The target is a DUF3630 family protein from Agarivorans.

Target sequence: MQQLANGIEVLSEHAVVTIAKQFSESQFLANAQQFVKQQQWQHAFVEQGADWQVLGFYIEQQLWWFRYDALSQGAWFECANSEHFLTSSAPLLVALNHANFD

Starting antibody Fv, numbered sequentially along each chain: VH: QVQLQESGPGLVKPSETLSLTCTVSGGSKRYLYSSWIRQPPGKGLEWIGYITDYRRTYYNPSLKSRVTISVDTAKNQFSLNLNSVTAADTAVYYCARRYFERDIETGRTRLGVVWGQGTPVTVSS VL: DIVMTQSPLSLPVTPGEPASMSCRSSQSLLQNDGYSWLDWYLQKPGQSPQLLIYLASYRASGVSDRFSGSGSGTNFTLKISRVEAEDVGVYYCMQRYKIPYTFGPGTKVDIK

Computed backbone of the complex, before any changes:
């Protein structure tokens, strides 16, 4: 487990990057879509359930999920292929260091 | 190719528990959630509930007091238990799983749902 | 519960011609993300349902471009540009806006 500045936490054993920002259910997808658009990463999909939401996107060829859970109000990034997590997370960590979620 | 197959008894007595299992085979695609849906004879579809890939459950309020959906990851299965059944619970029961995949030809991600073939269940004395 | 209605309930079709059917919800399915959370399914005779359209207008994996969905909010349309014999079955719309997720009563498509 590796903690970085700005409340970013890398959980390499789970291929996850958590962020400290908490979202309301009405905020998450719009902010997530804007973040991915600002990075010019390719949109893949959106999906939701009763109290969870997911934005799929690509960093180059690697699929990532930006996930939200309403019960915790927490959000995190998950790399769909853990074998590529370390290399694929580097551009994500750079982007998060400069991110401003409303 | 991912495949789903329902199994369980086809006949259940009133007041007993209906127990069904959905077995997943044919590889491991990353998925979003696994659902149970039923279809009474000659009628439309009714959503029973789903369980997420991180084991949160959501149920139709009309069934919530009687239903449990669970996962056995070691057996690559998920299950439905419906307590205290009546004749109104007679239906074909389907399991389904929502997933995504990248279309090799276009490079675009598309969402899909894989359904089992369905298993008829009759509740009869 | 969100009530879904469909019209027509029975739709006789001629192969080679277009077909259209509609779905209406008792409340808006438009989420703050800009999407309407409405799916279309086809259940062919003796088969389990298959997803055709999600989020009102996106074709699911493996679905022919003869199928298209449109609409937003409370009013939705599924169109088949050229009907084929294998298109017979019951077409259901389903809302995934809030639980309980609910299906419409279906539009039964048959060859005339």
């Amino acid at each position: 487990m590796q903690q970085l500045a700005n409340g970013i936490e890398v959980l390499s054993e789970h291929a996850v990057v958590t962020i400290a920002k908490q979202f309301s259910e009405s905020q998450f997808l719009a902010n997530a879509q804007q973040f991915v658009k600002q990075q010019q990463w390719q949109h893949a999909f959106v999906e939701q359930g009763a109290d969870w939401q997911v934005l799929g996107f690509y960093i180059e060829q690697q699929l990532w999920w930006f996930r939200y859970d309403a019960l915790s109000q927490g959000a995190w990034f998950e790399c769909a292929n853990s074998e590529h997590f370390l290399t694929s997370s580097a551009p994500l960590l750079v982007a998060l260091n400069h991110a401003n979620f409303d | 190719q991912v495949q789903l197959q329902e199994s369980g008894p086809g006949l259940v007595k009133p007041s007993e528990t209906l127990s069904l299992t959905c077995t997943v085979s044919g590889g491991s695609k990353r998925y979003l959630y696994s659902s149970w849906i039923r279809q009474p004879p000659g009628k439309g579809l009714e959503w029973i509930g789903y369980i997420t890939d991180y084991r949160r459950t959501y149920y139709n309020p009309s069934l919530k007091s009687r239903v449990t959906i669970s996962v056995d990851t070691a057996k690559n299965q998920f299950s439905l238990n419906l307590n205290s059944v009546t004749a109104a619970d007679t239906a074909v029961y389907y399991c389904a799983r929502r997933y995504f995949e990248r279309d090799i030809e276009t490079g675009r991600t598309r969402l899909g749902v894989v359904w089992g073939q369905g298993t008829p269940v009759t509740v009869s004395s | 519960d969100i009530v879904m209605t469909q019209s027509p309930l029975s739709l006789p079709v001629t192969p080679g011609e277009p077909a259209s059917m509609s779905c209406r919800s008792s409340q808006s399915l438009l989420q703050n993300d800009g999407y309407s959370w409405l799916d279309w399914y086809l259940q062919k005779p003796g088969q389990s349902p298959q997803l055709l359209i999600y989020l009102a207008s996106y074709r699911a994996s493996g679905v022919s471009d003869r199928f298209s969905g449109s609409g937003s909010g409370t009013n939705f349309t599924l169109k088949i540009s050229r009907v084929e014999a294998e298109d017979v079955g019951v077409y259901y719309c389903m809302q995934r806006y809030k639980i309980p997720y609910t299906f419409g009563p279906g539009t039964k498509v048959d060859i005339k």

Nothing was measured in the laboratory; all structures and effects on binding are a model's predictions.

What do heavy-chain Y54R and light-chain A33 in place of D33 (D33A) do, when the tyrosine lies against target R67 and the aspartate against target L29? The pair ranks far better and becomes the current lead. The arginine rests on target W76, and the alanine on target L29 and A30. Alanine plausibly suits this nonpolar stretch of helix better than a charge does, though neither mutation is tested alone.

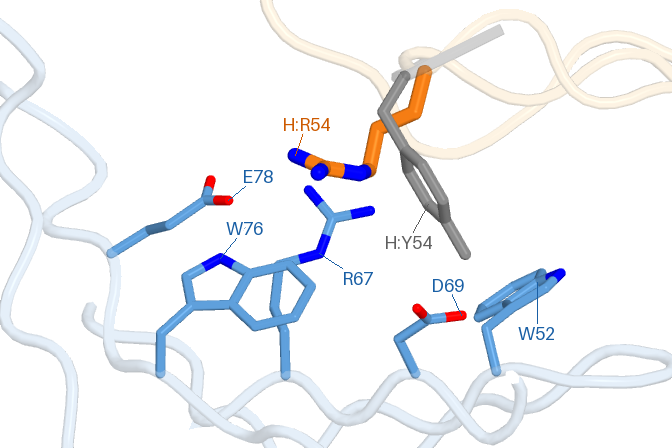
Heavy-chain Y54R near target R67, W76 and E78, with the old side chain gray, the new one orange and target residues blue. Only one of the repeated predictions is pictured each time, with dashes for its possible hydrogen bonds; some don't hold up in repeat predictions, and the text doesn't count them.

How do heavy-chain T52I and R56Y fare with light-chain A33Y? The threonine touches target W52, the arginine forms salt bridges with target D51 and D69, and the alanine meets target L29 and A30. Predicted binding is much weaker, so the current lead stays. The model cannot place this variant reliably, leaving lost charge pairing and crowding as guesses.

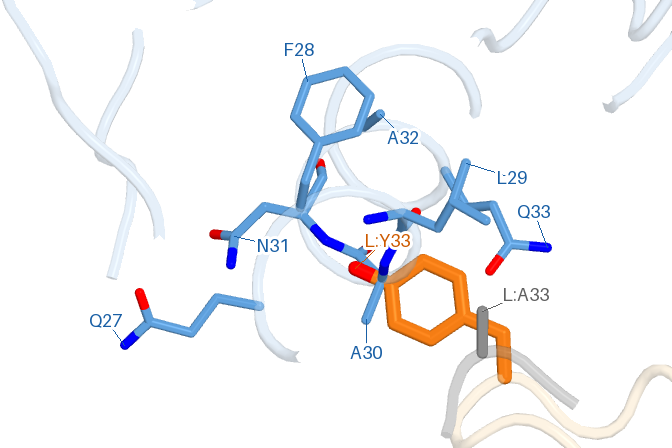
Light-chain A33Y near target L29, A30 and Q33.

What follows from heavy-chain Y31F, F100H and R108E? The tyrosine has no stable contact, the phenylalanine covers target F45, L63 and W65, and the arginine hydrogen-bonds to target Q61 and the E60 backbone. This round comes out ahead in the prediction, and all three mutations carry forward. The histidine keeps target F45 and adds a hydrogen bond to target E47, while the new phenylalanine and glutamate only graze the target. That bond may help, but its contribution is not isolated.

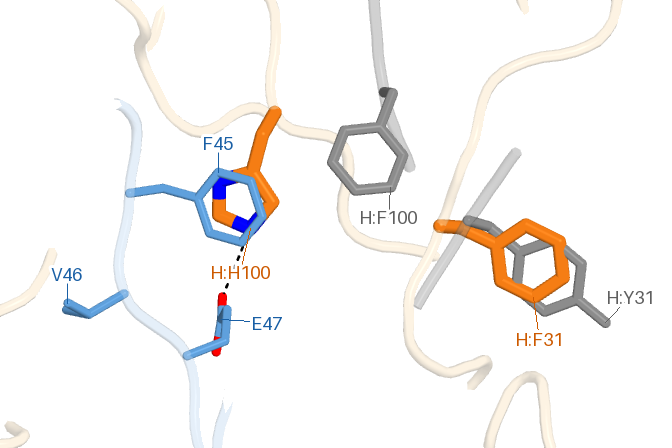
Heavy-chain F100H and Y31F, with target F45, V46 and E47.

What about heavy-chain L32F, Y50I and L111D? Heavy-chain L32 nestles among target E47, W52, V54 and W65, the tyrosine hydrogen-bonds to target W52 and the A50 backbone, and heavy-chain L111 brushes target E47. The variant ranks far worse and is dropped. No dependable structure emerges, but isoleucine cannot supply the tyrosine's hydrogen bonds, and aspartate might repel target E47.

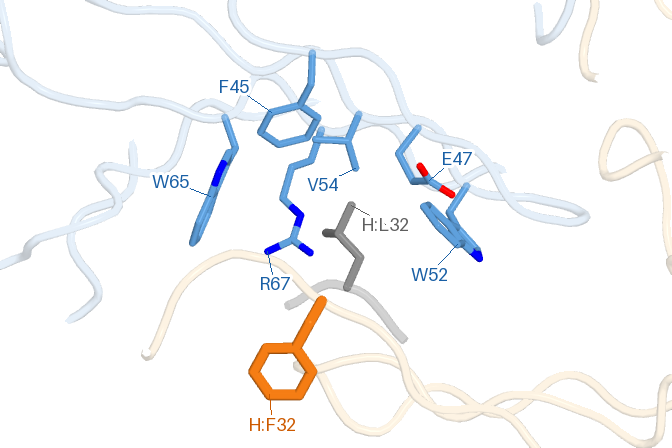
Heavy-chain L32F among target E47, W52, V54 and W65.

Where do heavy-chain Y50R and R56Y, plus light-chain L55I, leave the design? The old residues respectively engage target A50 and W52, pair with target D51 and D69, and skim target V46. It falls far behind the current lead in the prediction. Its placement is too uncertain to read new contacts, though losing the ring against target W52 and the salt bridges could both be costly.

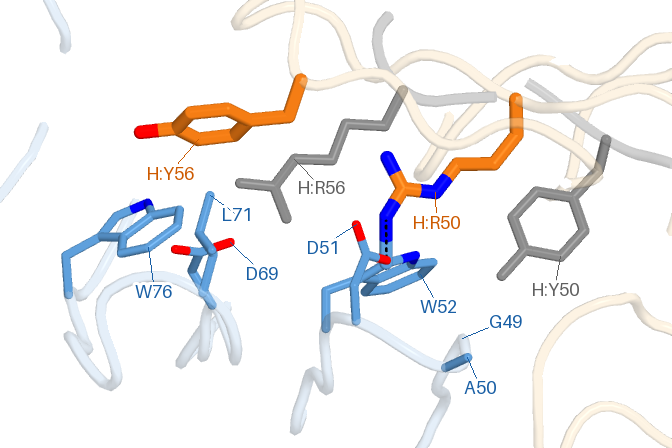
Heavy-chain Y50R and R56Y near target A50, D51, W52 and D69.

What happens with heavy-chain R102Y and T109M? The arginine hydrogen-bonds to target Q42 and Q61, and the threonine touches target A44 and hydrogen-bonds to target Y58. The mutations are predicted to weaken binding greatly and are not kept. Tyrosine lies against target Y58 and methionine against target F45, but those hydrogen bonds vanish, as does one from the heavy-chain G107 backbone to target Q42. Nonpolar contact seems a poor substitute on this polar patch.

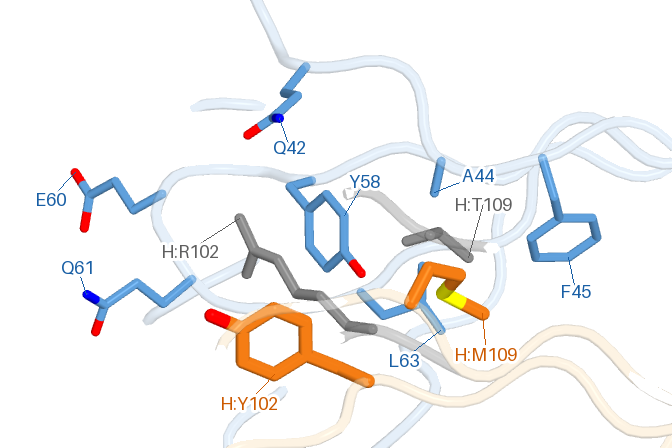
Heavy-chain T109M and R102Y near target Q42, F45, Y58 and Q61.

How does the design respond to heavy-chain R30V, F31N and Y58E? The arginine forms a salt bridge with target E78, the phenylalanine grazes target W65, and the tyrosine covers target A50, D51 and W52. It ranks worse, and the current lead stands. Valine meets target L63 and W65, asparagine finds no lasting partner, and glutamate sits near the like charge of target D51. That repulsion and the missing salt bridge are plausible causes.

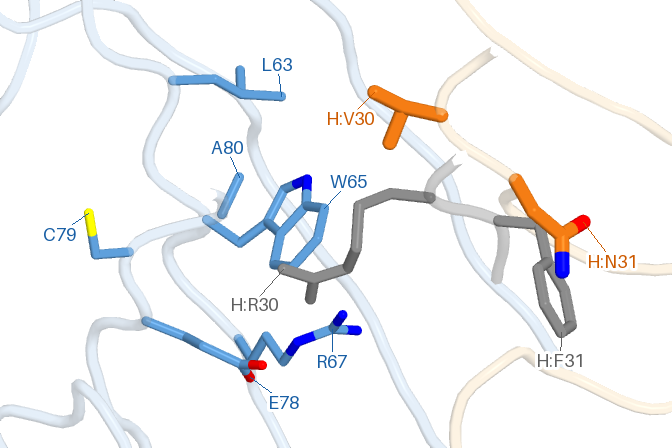
Heavy-chain R30V and F31N near target L63, W65 and E78.

What does heavy-chain G112K do, at a position with no stable target contact? It is predicted to strengthen binding and joins the current lead. The lysine makes no stable contact either, and heavy-chain R54 stops resting against target R67. The gain belongs to this single mutation, but the contacts do not explain it.

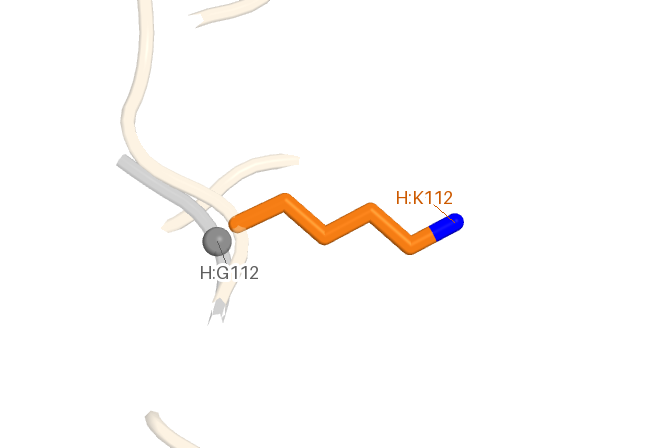
Heavy-chain G112K, with no target residue close enough to draw.

What comes of heavy-chain Y33F and L111I, where tyrosine rests on target W52 and leucine brushes target E47? Predicted binding is weaker, so both are set aside. Phenylalanine touches target E47 and W52, and isoleucine skims target F45 and E47. Meanwhile, heavy-chain H100 loses its hydrogen bond and heavy-chain L32 leaves target W52 and V54, suggesting that even conservative mutations can unsettle neighbors.

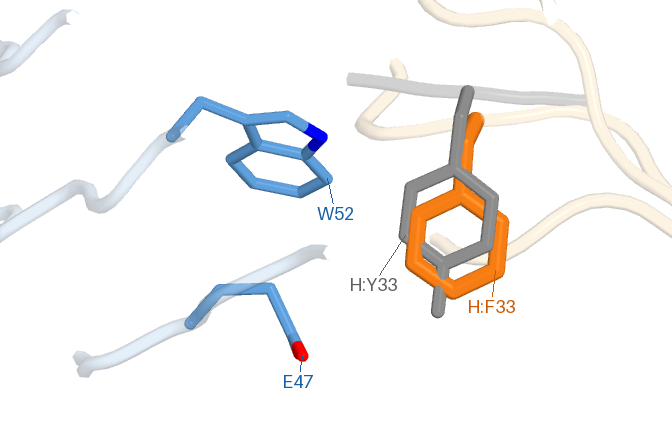
Heavy-chain Y33F beside target E47 and W52.

How about heavy-chain G107H and L111K? The glycine backbone hydrogen-bonds to target Q42, and the leucine lightly touches target E47. This round ranks far worse than the current lead. Histidine only grazes target Q61, and lysine gains no salt bridge despite the nearby acid. The cost may lie in the lost hydrogen bonds, both the glycine's and that of heavy-chain H100 to target E47.

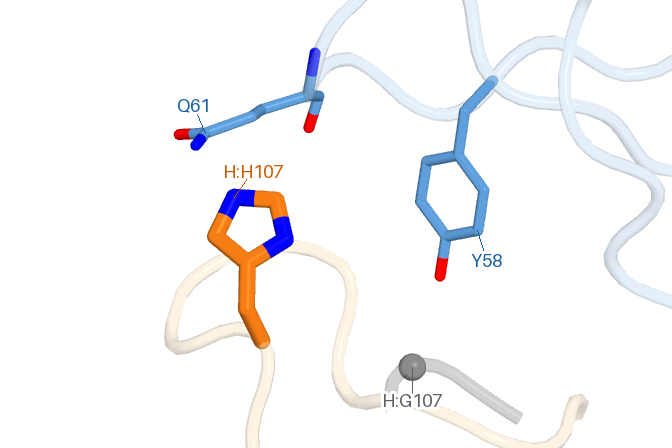
Heavy-chain G107H near target Y58 and Q61.

What is the effect of heavy-chain Y50L, R98H and R102T? In that order, the old residues hydrogen-bond to target A50 and W52, form a salt bridge with target E47, and hydrogen-bond to target Q42 and Q61. The variant comes out far behind in the prediction and is discarded. Leucine loses contact, histidine scarcely reaches target E47, and threonine hydrogen-bonds to target Y58 instead. The shorter side chains probably cannot sustain the original polar network.

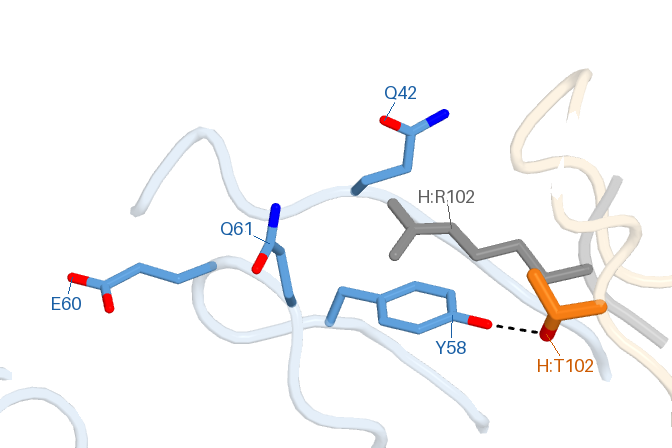
Heavy-chain R102T near target Q42, Y58 and Q61.

What if heavy-chain H100F and E108Y accompany light-chain Y97L? The histidine hydrogen-bonds to target E47, the glutamate skims target Q42, and the tyrosine makes a backbone hydrogen bond with target Q48. The combination ranks worse, leaving the current lead in place. The restored phenylalanine touches only target F45, while the new tyrosine and leucine brush target Q42 and Q48 respectively. Either missing hydrogen bond could contribute.

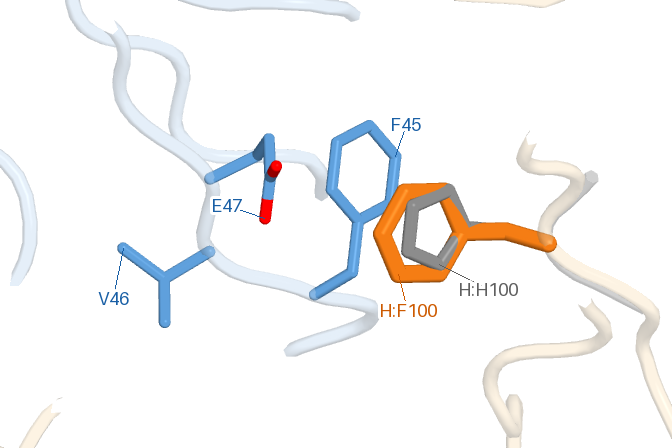
Heavy-chain H100F beside target F45, V46 and E47.

And light-chain Y97R alone, at the position with that backbone bond to target Q48? Predicted binding is about the same, and the current lead keeps its tyrosine. Arginine preserves the bond, which may matter more than the ring. The side chain may still influence it, since the bond is absent in the variant carrying leucine.

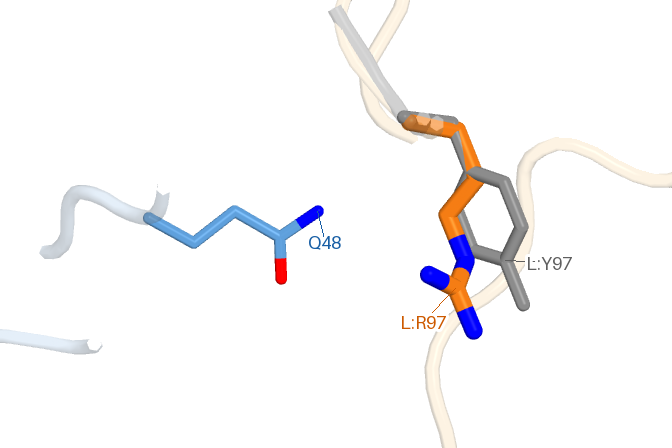
Light-chain Y97R beside target Q48.

How do heavy-chain D53S and R54I perform with light-chain A33G? The aspartate forms a salt bridge with target R67, the arginine leans on target W76, and the alanine on target L29 and A30. They are predicted to weaken binding sharply, and none is retained. Serine and isoleucine hold no stable contact, and glycine merely skims target A30 and Q33. The likely problem is that each gives up an interaction with little in return.

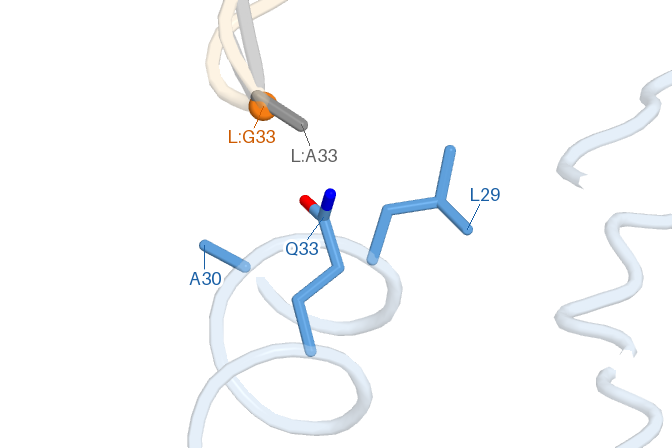
Light-chain A33G near target L29, A30 and Q33.

What results from heavy-chain F31R and L32H with light-chain Y97T? The phenylalanine grazes target W65, the leucine sits among target E47, W52, V54 and W65, and the tyrosine has its backbone bond with target Q48. This round comes out behind the current lead in the prediction. Arginine lies on target W65 but near positive target R67, histidine loses contact, and threonine only brushes target Q48. Vacating a largely nonpolar patch may hurt, as may losing the salt bridge from heavy-chain R30 to target E78.

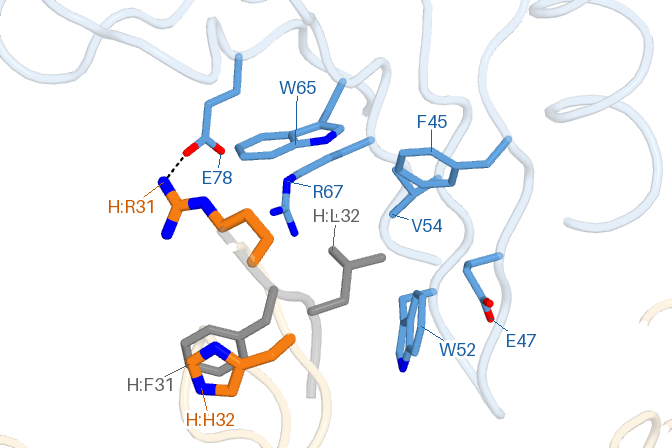
Heavy-chain L32H and F31R near target W52, V54, W65 and R67.

Where do heavy-chain R56N and H100L land? The arginine pairs with target D51, and the histidine touches target F45 and hydrogen-bonds to target E47. Predicted binding is much weaker, and the current lead is unchanged. Asparagine has no lasting contact and leucine keeps only target F45, so the loss probably reflects giving up these links to the target's acids.

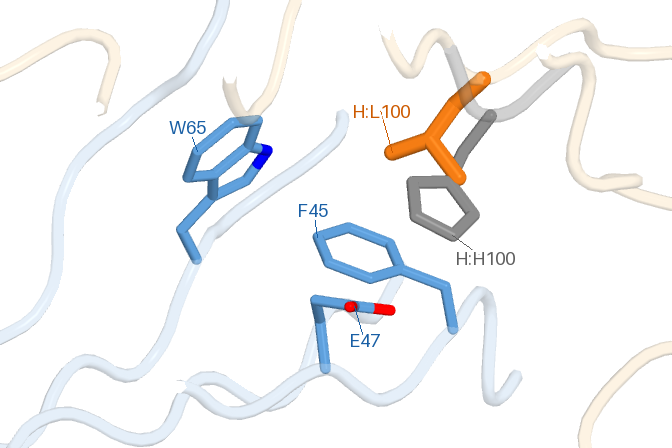
Heavy-chain H100L near target F45, E47 and W65.

Which design is best overall? It carries heavy-chain Y31F, Y54R, F100H, R108E and G112K with light-chain D33A. It ranks far better than the start, and its interface is predicted with confidence.

Final sequence: VH: QVQLQESGPGLVKPSETLSLTCTVSGGSKRFLYSSWIRQPPGKGLEWIGYITDRRRTYYNPSLKSRVTISVDTAKNQFSLNLNSVTAADTAVYYCARRYHERDIETGETRLKVVWGQGTPVTVSS VL: DIVMTQSPLSLPVTPGEPASMSCRSSQSLLQNAGYSWLDWYLQKPGQSPQLLIYLASYRASGVSDRFSGSGSGTNFTLKISRVEAEDVGVYYCMQRYKIPYTFGPGTKVDIK

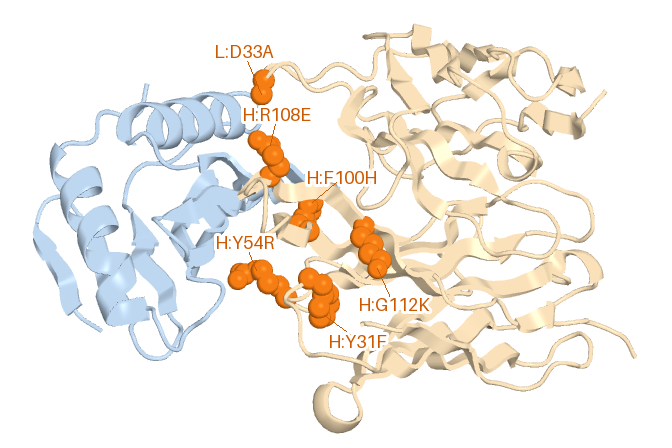
The whole final complex, with the target pale blue, the binder pale orange and side chains that differ from the start as orange spheres.

What does this target want from a binder? The predictions favor complementary charges: heavy-chain R30, D53 and R56 facing target E78, R67 and D51 respectively, and heavy-chain R98 and light-chain R96 facing target E47, where heavy-chain H100 adds a hydrogen bond. Around target W52, they favor leucine at heavy-chain 32 and tyrosines at heavy-chain 33, 50 and 58. Heavy-chain R102 and the G107 backbone supply hydrogen bonds to the patch around target Q42, while a small nonpolar alanine at light-chain 33 suits the target's helix. Lysine at heavy-chain 112 is favored without an evident contact.

The predictions argue against trading salt bridges or hydrogen bonds for nonpolar bulk, placing acids beside target E47 or D51, and disturbing heavy-chain L111. Most mutations come in groups, so these preferences for individual positions remain inferences.